Side-chain replacements in a nanobody against a TerB family protein

The target is a TerB family tellurite resistance protein from Xanthocytophaga: MATKQTWKTFYQRLAYLYYAIAKADEKIVPEEIARVREIVRKEWVSLETTEDEFGSDAAFQIEIAFDWLVEQKPSAEKALEKFEHFVEEHPDFLTRKLKQRILDTSTSIADSFHGTNKLEERLLERLGTALGK

The starting nanobody, numbered sequentially like the target, is the first template: QVQLQESGGGLVQAGGSLRLSCAASGTTLDDNISGWYRQAPGKERELVASIFFGDADMYADSVKGRFTISRDNAKNTVYLQMNSLKPEDTAVYYCAVTEDSKSPKGGLSRYWGQGTQVTVSS

Here is the predicted structure of the unmutated complex.
Amino acid sequence: MATKQTWKTFYQRLAYLYYAIAKADEKIVPEEIARVREIVRKEWVSLETTEDEFGSDAAFQIEIAFDWLVEQKPSAEKALEKFEHFVEEHPDFLTRKLKQRILDTSTSIADSFHGTNKLEERLLERLGTALGK
Amino acid sequence: QVQLQESGGGLVQAGGSLRLSCAASGTTLDDNISGWYRQAPGKERELVASIFFGDADMYADSVKGRFTISRDNAKNTVYLQMNSLKPEDTAVYYCAVTEDSKSPKGGLSRYWGQGTQVTVSS
């Protein structure tokens, strides 16, 4: 039950996922960065202690990791693989409630500027497969 | 104030190993992003390896499979294990910690150690 470190790893890997969606068309501009922060804050600012019993500031940890990835500029494909590996390594960690929150946040990011394009649709489909939908 | 103290550099023959250490004060490594950078003469400083709150993050392609970054949270220390060293690994190695800037617009602040020389002879 190494749950504090697992939760920190989870938030790190969520940042990879959201970065991959934002980078799907190979450019992340300041407006997109700000919008991703807004969406993450809305969806992750309060995580009930029944989900993360350590009371971590999820939105804050995701935001720092996202900013790091924007600076380092990994490929969207490599970033998505990083999130997928977390799901594979921790098969019992994600509850239905967490999976839905991940999907809702990911969809909001994909839709944030001009609707979901084909590349983002493929990423969302791949995400659904990874989460078992 | 953030202070980073590197150690473990030196001269080593090609094929050898070194372990670099970076002890931090004024910051908690487990809450931030830590990494090792290197700079060879006449070249730009490059990221070698990084580690996030939860796990190792990135490695430069040139060091994958040979270098391993790790962290000891109790000692607030980050390490770089360097195996199968090559002459092209010769550089000054810098420890860095990347934190949230205190800016309302977001962003990152980075703090550097003094650097430690690694020299790999053929």

Every structure and binding outcome here comes from prediction, not measurement.

Once L108A is in the binder, predicted affinity is far lower. In CDR3, L108 rests against target D67 and W68, whereas alanine makes no lasting contact. Binder D55 and D57 also lose polar links to the target, so the leucine may help seat more than its own loop. The template keeps L108.

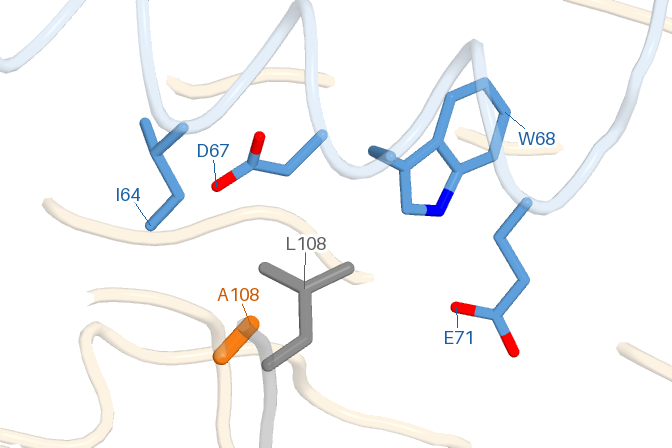
L108A beside target I64, D67, W68 and E71, with the old side chain gray, the new one orange and target residues blue. These views use one predicted model apiece and draw its polar contacts as dashes; the description keeps to bonds found in a majority of the models.

D30S, A56L and R110W together likely make a far poorer binder than the template. They remove the charges that pair binder D30 with target K8 and binder R110 with target E71, and enlarge the marginal A56. No reliable pose emerges, so the damage cannot be apportioned, and all three are dropped.

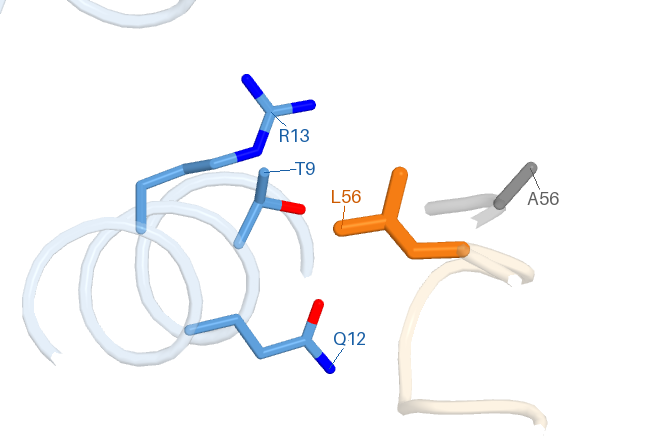
A56L near target T9, Q12 and R13.

If the binder carries G54N, it is predicted to bind much less strongly. The backbone hydrogen bonds from binder G54 and F53 to target Q5 disappear, as does the salt bridge from binder D30 to target K8. Glycine may allow a CDR2 turn that a side chain disturbs, and it stays.

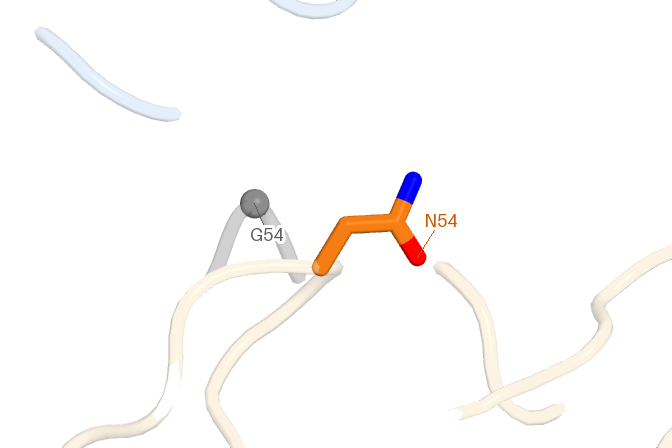
G54N, with the old binder laid onto the new pose and no target residue close enough to draw.

Given I33M, the variant is expected to fall far short of the template. In CDR1, I33 lies against target W68, but the methionine variant cannot be placed with confidence. A compact, branched side chain may fit here better than a long, flexible one. Isoleucine is retained.

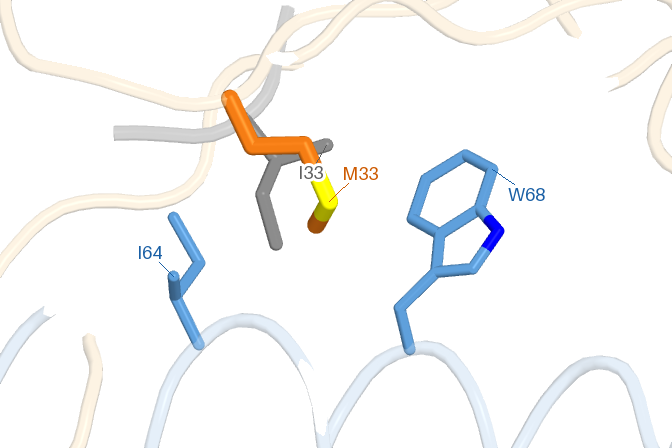
I33M beside target I64 and W68.

The predicted affinity of the variant with F53V, T98S and G107R comes out ahead of the template. Binder F53 touches target K8, Q12 and Q61; in a shifted pose, the smaller valine sits against Q5, K8 and Q12, and its backbone hydrogen bond moves from Q5 to Q12. In CDR3, S98 adds a hydrogen bond to the existing contact with target W68, and the long R107 reaches target F60. Binder I33 also gains target Q12 and A65. The new fit apparently outweighs lost salt bridges to target K8 and R13, though no single replacement can be credited. This variant becomes the template.

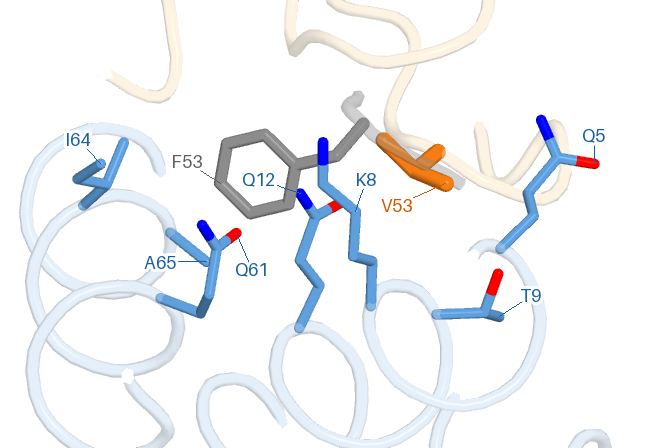
F53V among target Q5, K8, Q12 and Q61.

Once D57Y is in the binder, modelled affinity is higher. In the template, this CDR2 aspartate forms a salt bridge with target K82, which tyrosine only grazes. The contacts do not explain the gain. The template now carries D57Y as well.

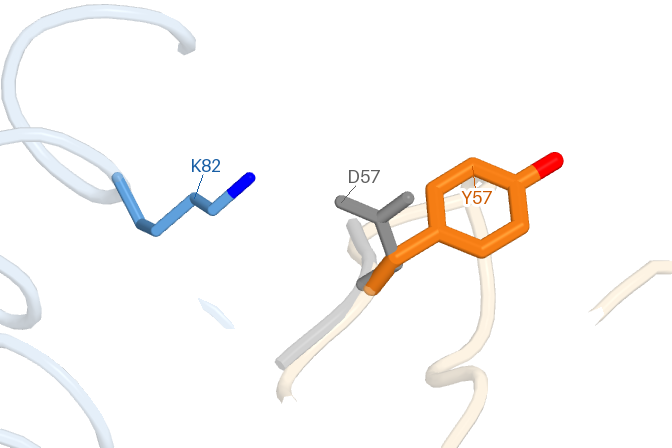
D57Y beside target K82.

D30R, D100Y and R107A likely give a poorer binder than the template. Binder R30 keeps the backbone hydrogen bond to target Q5 but loses the side-chain one. Binder Y100 still meets target F60, without aspartate's hydrogen bond to Q61. Alanine at 107 gives up both F60 and a salt bridge with target D57. Any of these losses could matter, and the template is unchanged.

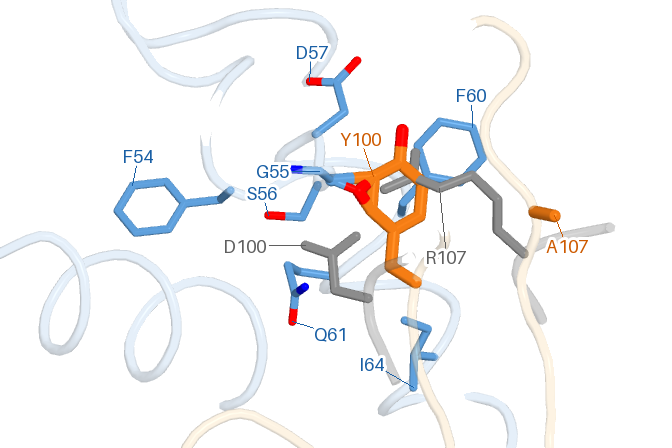
D100Y and R107A near target D57, F60, Q61 and I64.

If the binder takes I33M, S50P and Y59S, it is expected to bind far more weakly. Methionine preserves isoleucine's contacts, and position 59 loses only a glancing touch. Proline at 50 stays against target W68 but lacks the hydroxyl that bonds to target Q72, and it may also strain its strand. Binder L47 loses its backbone bond to Q72 too. None is kept.

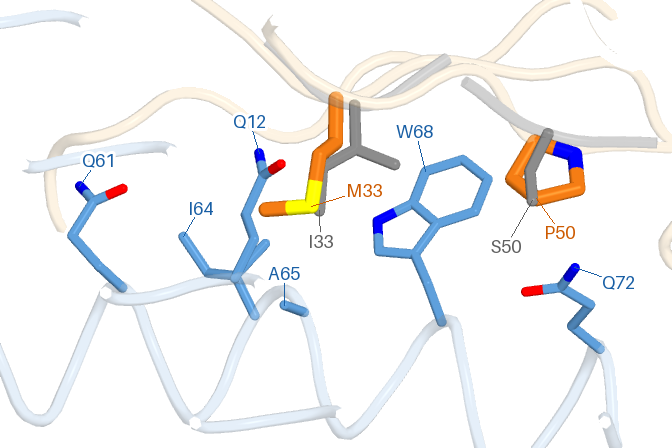
I33M and S50P with target Q12, I64, A65, W68 and Q72.

Given D31Y, F52I and S98L, predicted binding falls far below the template's, and the pose is uncertain. In the template, binder D31 hydrogen-bonds to target Q5 and K8, binder F52 nestles among target Y16, A65, W68 and L69, and binder S98 bonds to W68. Losing the aromatic ring or either polar group could be responsible. The variant is set aside.

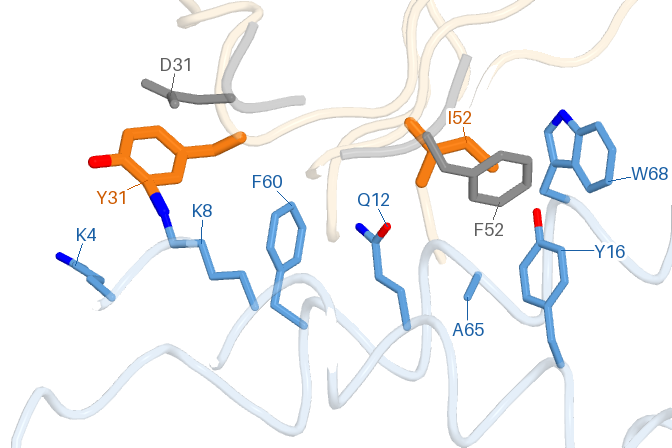
F52I and D31Y near target K8, Q12, Y16, A65 and W68.

The computed affinity of the A96G variant comes out far behind. Binder A96 only brushes target W68, yet without its methyl group no dependable pose is found. Direct contact explains little; glycine may loosen the base of CDR3. Alanine stays.

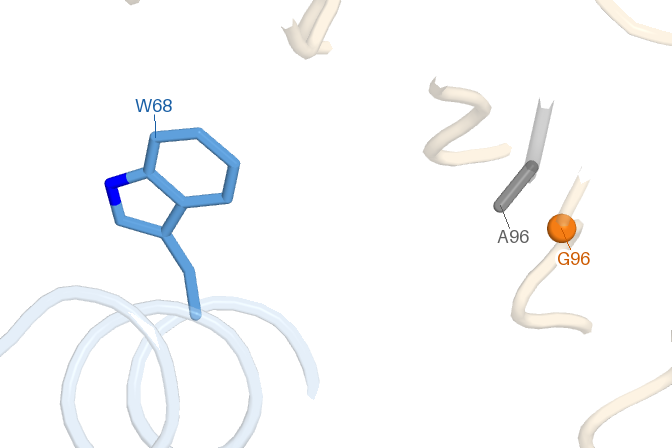
A96G beside target W68.

Once I33V, V53Y and S98I are in the sequence, predicted affinity drops steeply, with no trustworthy pose. Valine shortens a side chain that spans target Q12, I64, A65 and W68, tyrosine returns bulk to binder position 53, and isoleucine removes the hydroxyl that bonds to target W68. Their effects cannot be separated, and the template stands.

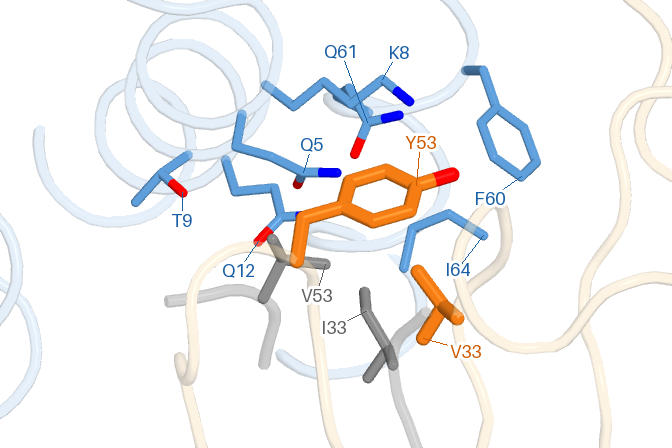
V53Y and I33V near target Q5, K8, Q12 and I64.

F52S, Y59L and D100G likely yield a much poorer binder. The nanobody docks differently: its S52 meets target I64 instead of the patch around Y16 and W68, its L59 skims target W68, and its G100 holds neither target F60 nor Q61. Removing the side chains at 52 and 100 plausibly unmoors the earlier pose. These replacements are discarded.

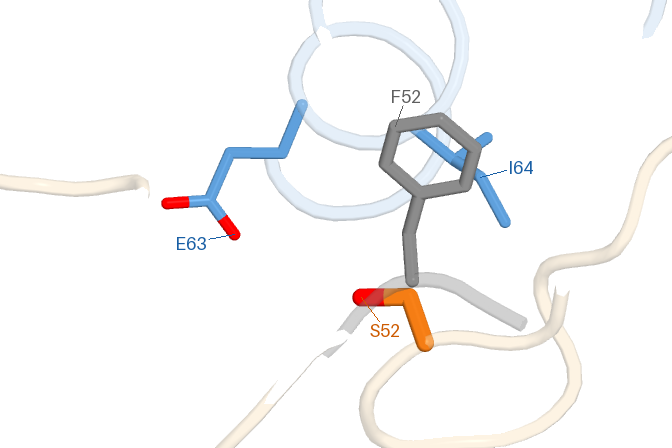
F52S near target E63 and I64, with the old binder laid onto the new pose.

If D100Y is the only replacement, the binder is predicted to bind far less strongly. Its aspartate lies against target F60 and hydrogen-bonds to Q61, while the tyrosine variant has no convincing placement. A small polar group seems to suit this site, although the contacts do not explain why the loss is milder alongside D30R and R107A. The template keeps D100.

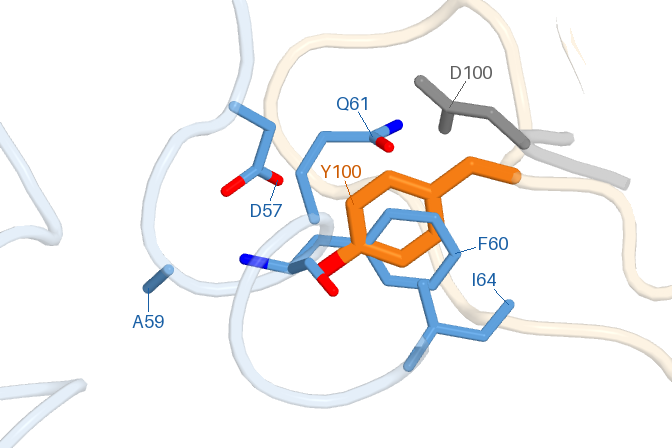
D100Y near target D57, F60, Q61 and I64, with the variant laid onto the template's pose.

Given A56D, the variant is expected to fall short of the template. Alanine scarcely reaches the target, whereas aspartate gains a hydrogen bond to target Y16 and a salt bridge with K82. Other contacts rearrange, with binder V53 losing target K8 and binder M58 losing K82. Stripping water from the new charge may cost more than its bonds repay, and A56 remains.

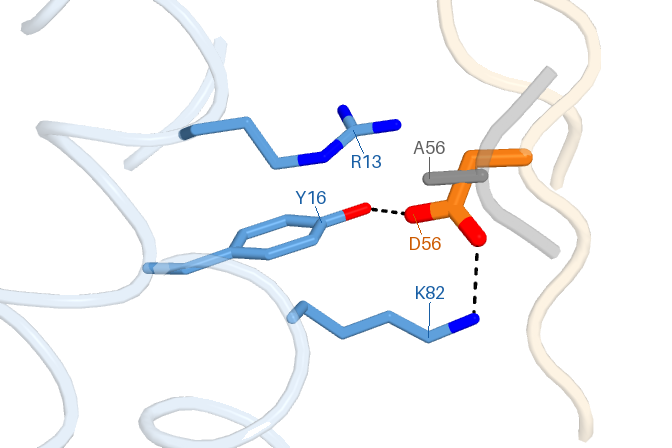
A56D beside target R13, Y16 and K82.

The modelled affinity of the variant with D31L, G54Y and R107K comes out far behind, and its pose is unresolved. Leucine cannot make aspartate's hydrogen bond to target Q5, and tyrosine may crowd the turn where binder G54 bonds to target R13. Lysine keeps the charge that pairs with target D57, but its own effect is unknown. None is carried forward.

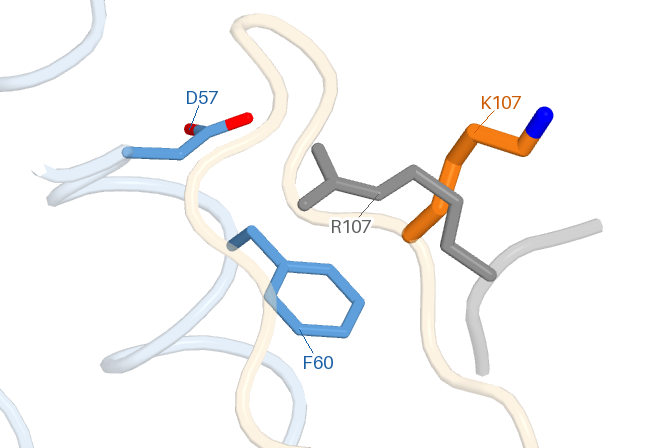
R107K near target D57 and F60, with the variant laid onto the template's pose.

Once E99I, D100Y and R107I are in CDR3, expected affinity is far lower. Neither isoleucine finds a stable partner. Binder Y100 lies against target F60 and I64, but the hydrogen bond to target Q61 and the salt bridge with target D57 are gone. Hydrophobic bulk seems a poor substitute for these polar links, and the template is retained.

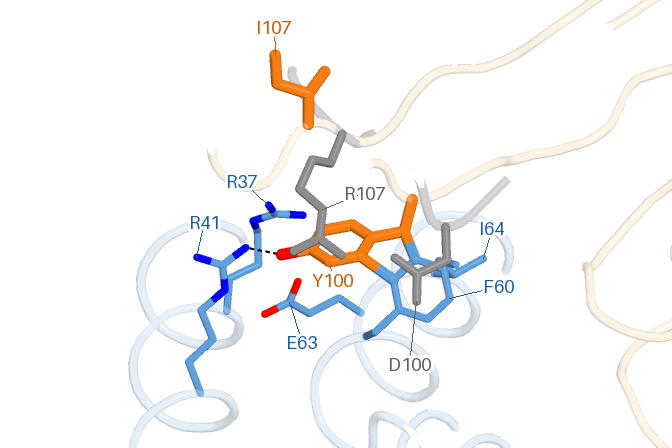
D100Y and R107I near target F60, E63 and I64, with the old binder laid onto the new pose.

D31T, I33V and S34G in CDR1 likely make a far weaker binder. Threonine loses the hydrogen bonds to target Q5 and K8, and valine keeps target I64 and W68 but no longer reaches Q12 or A65. Binder position 34 remains marginal, though glycine could loosen the chain. The loss may be shared, and all three are dropped.

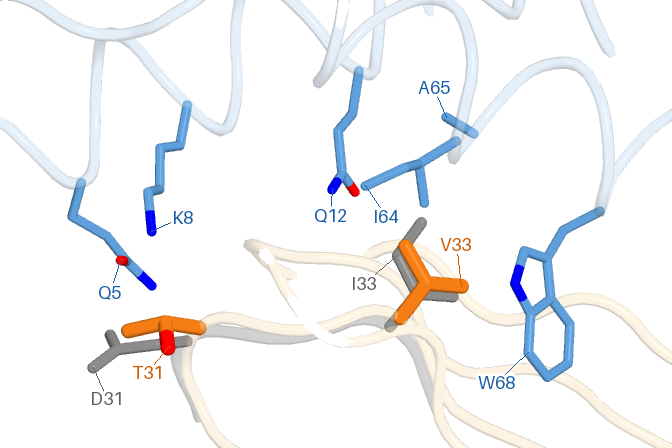
I33V and D31T with target Q5, K8, Q12, I64, A65 and W68.

If the binder receives I33V, G54N and D100Y, it is predicted to bind much more weakly. These positions normally engage target W68, R13 and Q61 respectively, and the variant cannot be docked reliably. G54N and D100Y each do badly alone, the former in the starting design, so either might suffice. The template does not change.

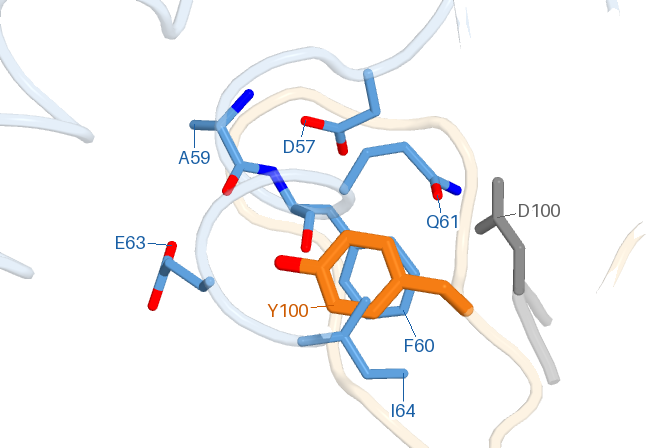
D100Y near target F60, Q61, E63 and I64, with the variant laid onto the template's pose.

The best design overall carries F53V, D57Y, T98S and G107R, and is predicted to bind far better than the start, with a confidently modelled interface: QVQLQESGGGLVQAGGSLRLSCAASGTTLDDNISGWYRQAPGKERELVASIFVGDAYMYADSVKGRFTISRDNAKNTVYLQMNSLKPEDTAVYYCAVSEDSKSPKGRLSRYWGQGTQVTVSS

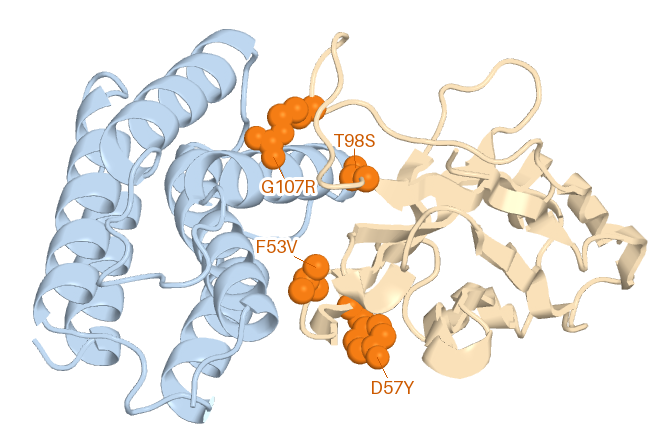
The final complex, with the target pale blue, the binder pale orange and side chains that differ from the start as orange spheres.

The predictions favor a binder that covers the helical surface around target W68, I64 and A65. This calls for isoleucine at binder position 33, an aromatic ring at 52 and small hydroxyl side chains at 50 and 98, supported by framework Y37 and L47, by M58 and by L108. Around this core they favor polar links: binder D30 and D31 to target Q5, binder D100 to target Q61, and binder R107 and R110 to target D57 and E71. Valine at 53 belongs to the favored combination, and tyrosine at binder position 57 is preferred to aspartate for reasons the contacts leave open.

Single replacements argue against methionine at 33, asparagine at 54, aspartate at 56, glycine at 96, tyrosine at 100 and alanine at 108. Combined replacements suggest, less specifically, that the polar contacts should not be traded for hydrophobic bulk. An added salt bridge does not by itself ensure better predicted binding to this target.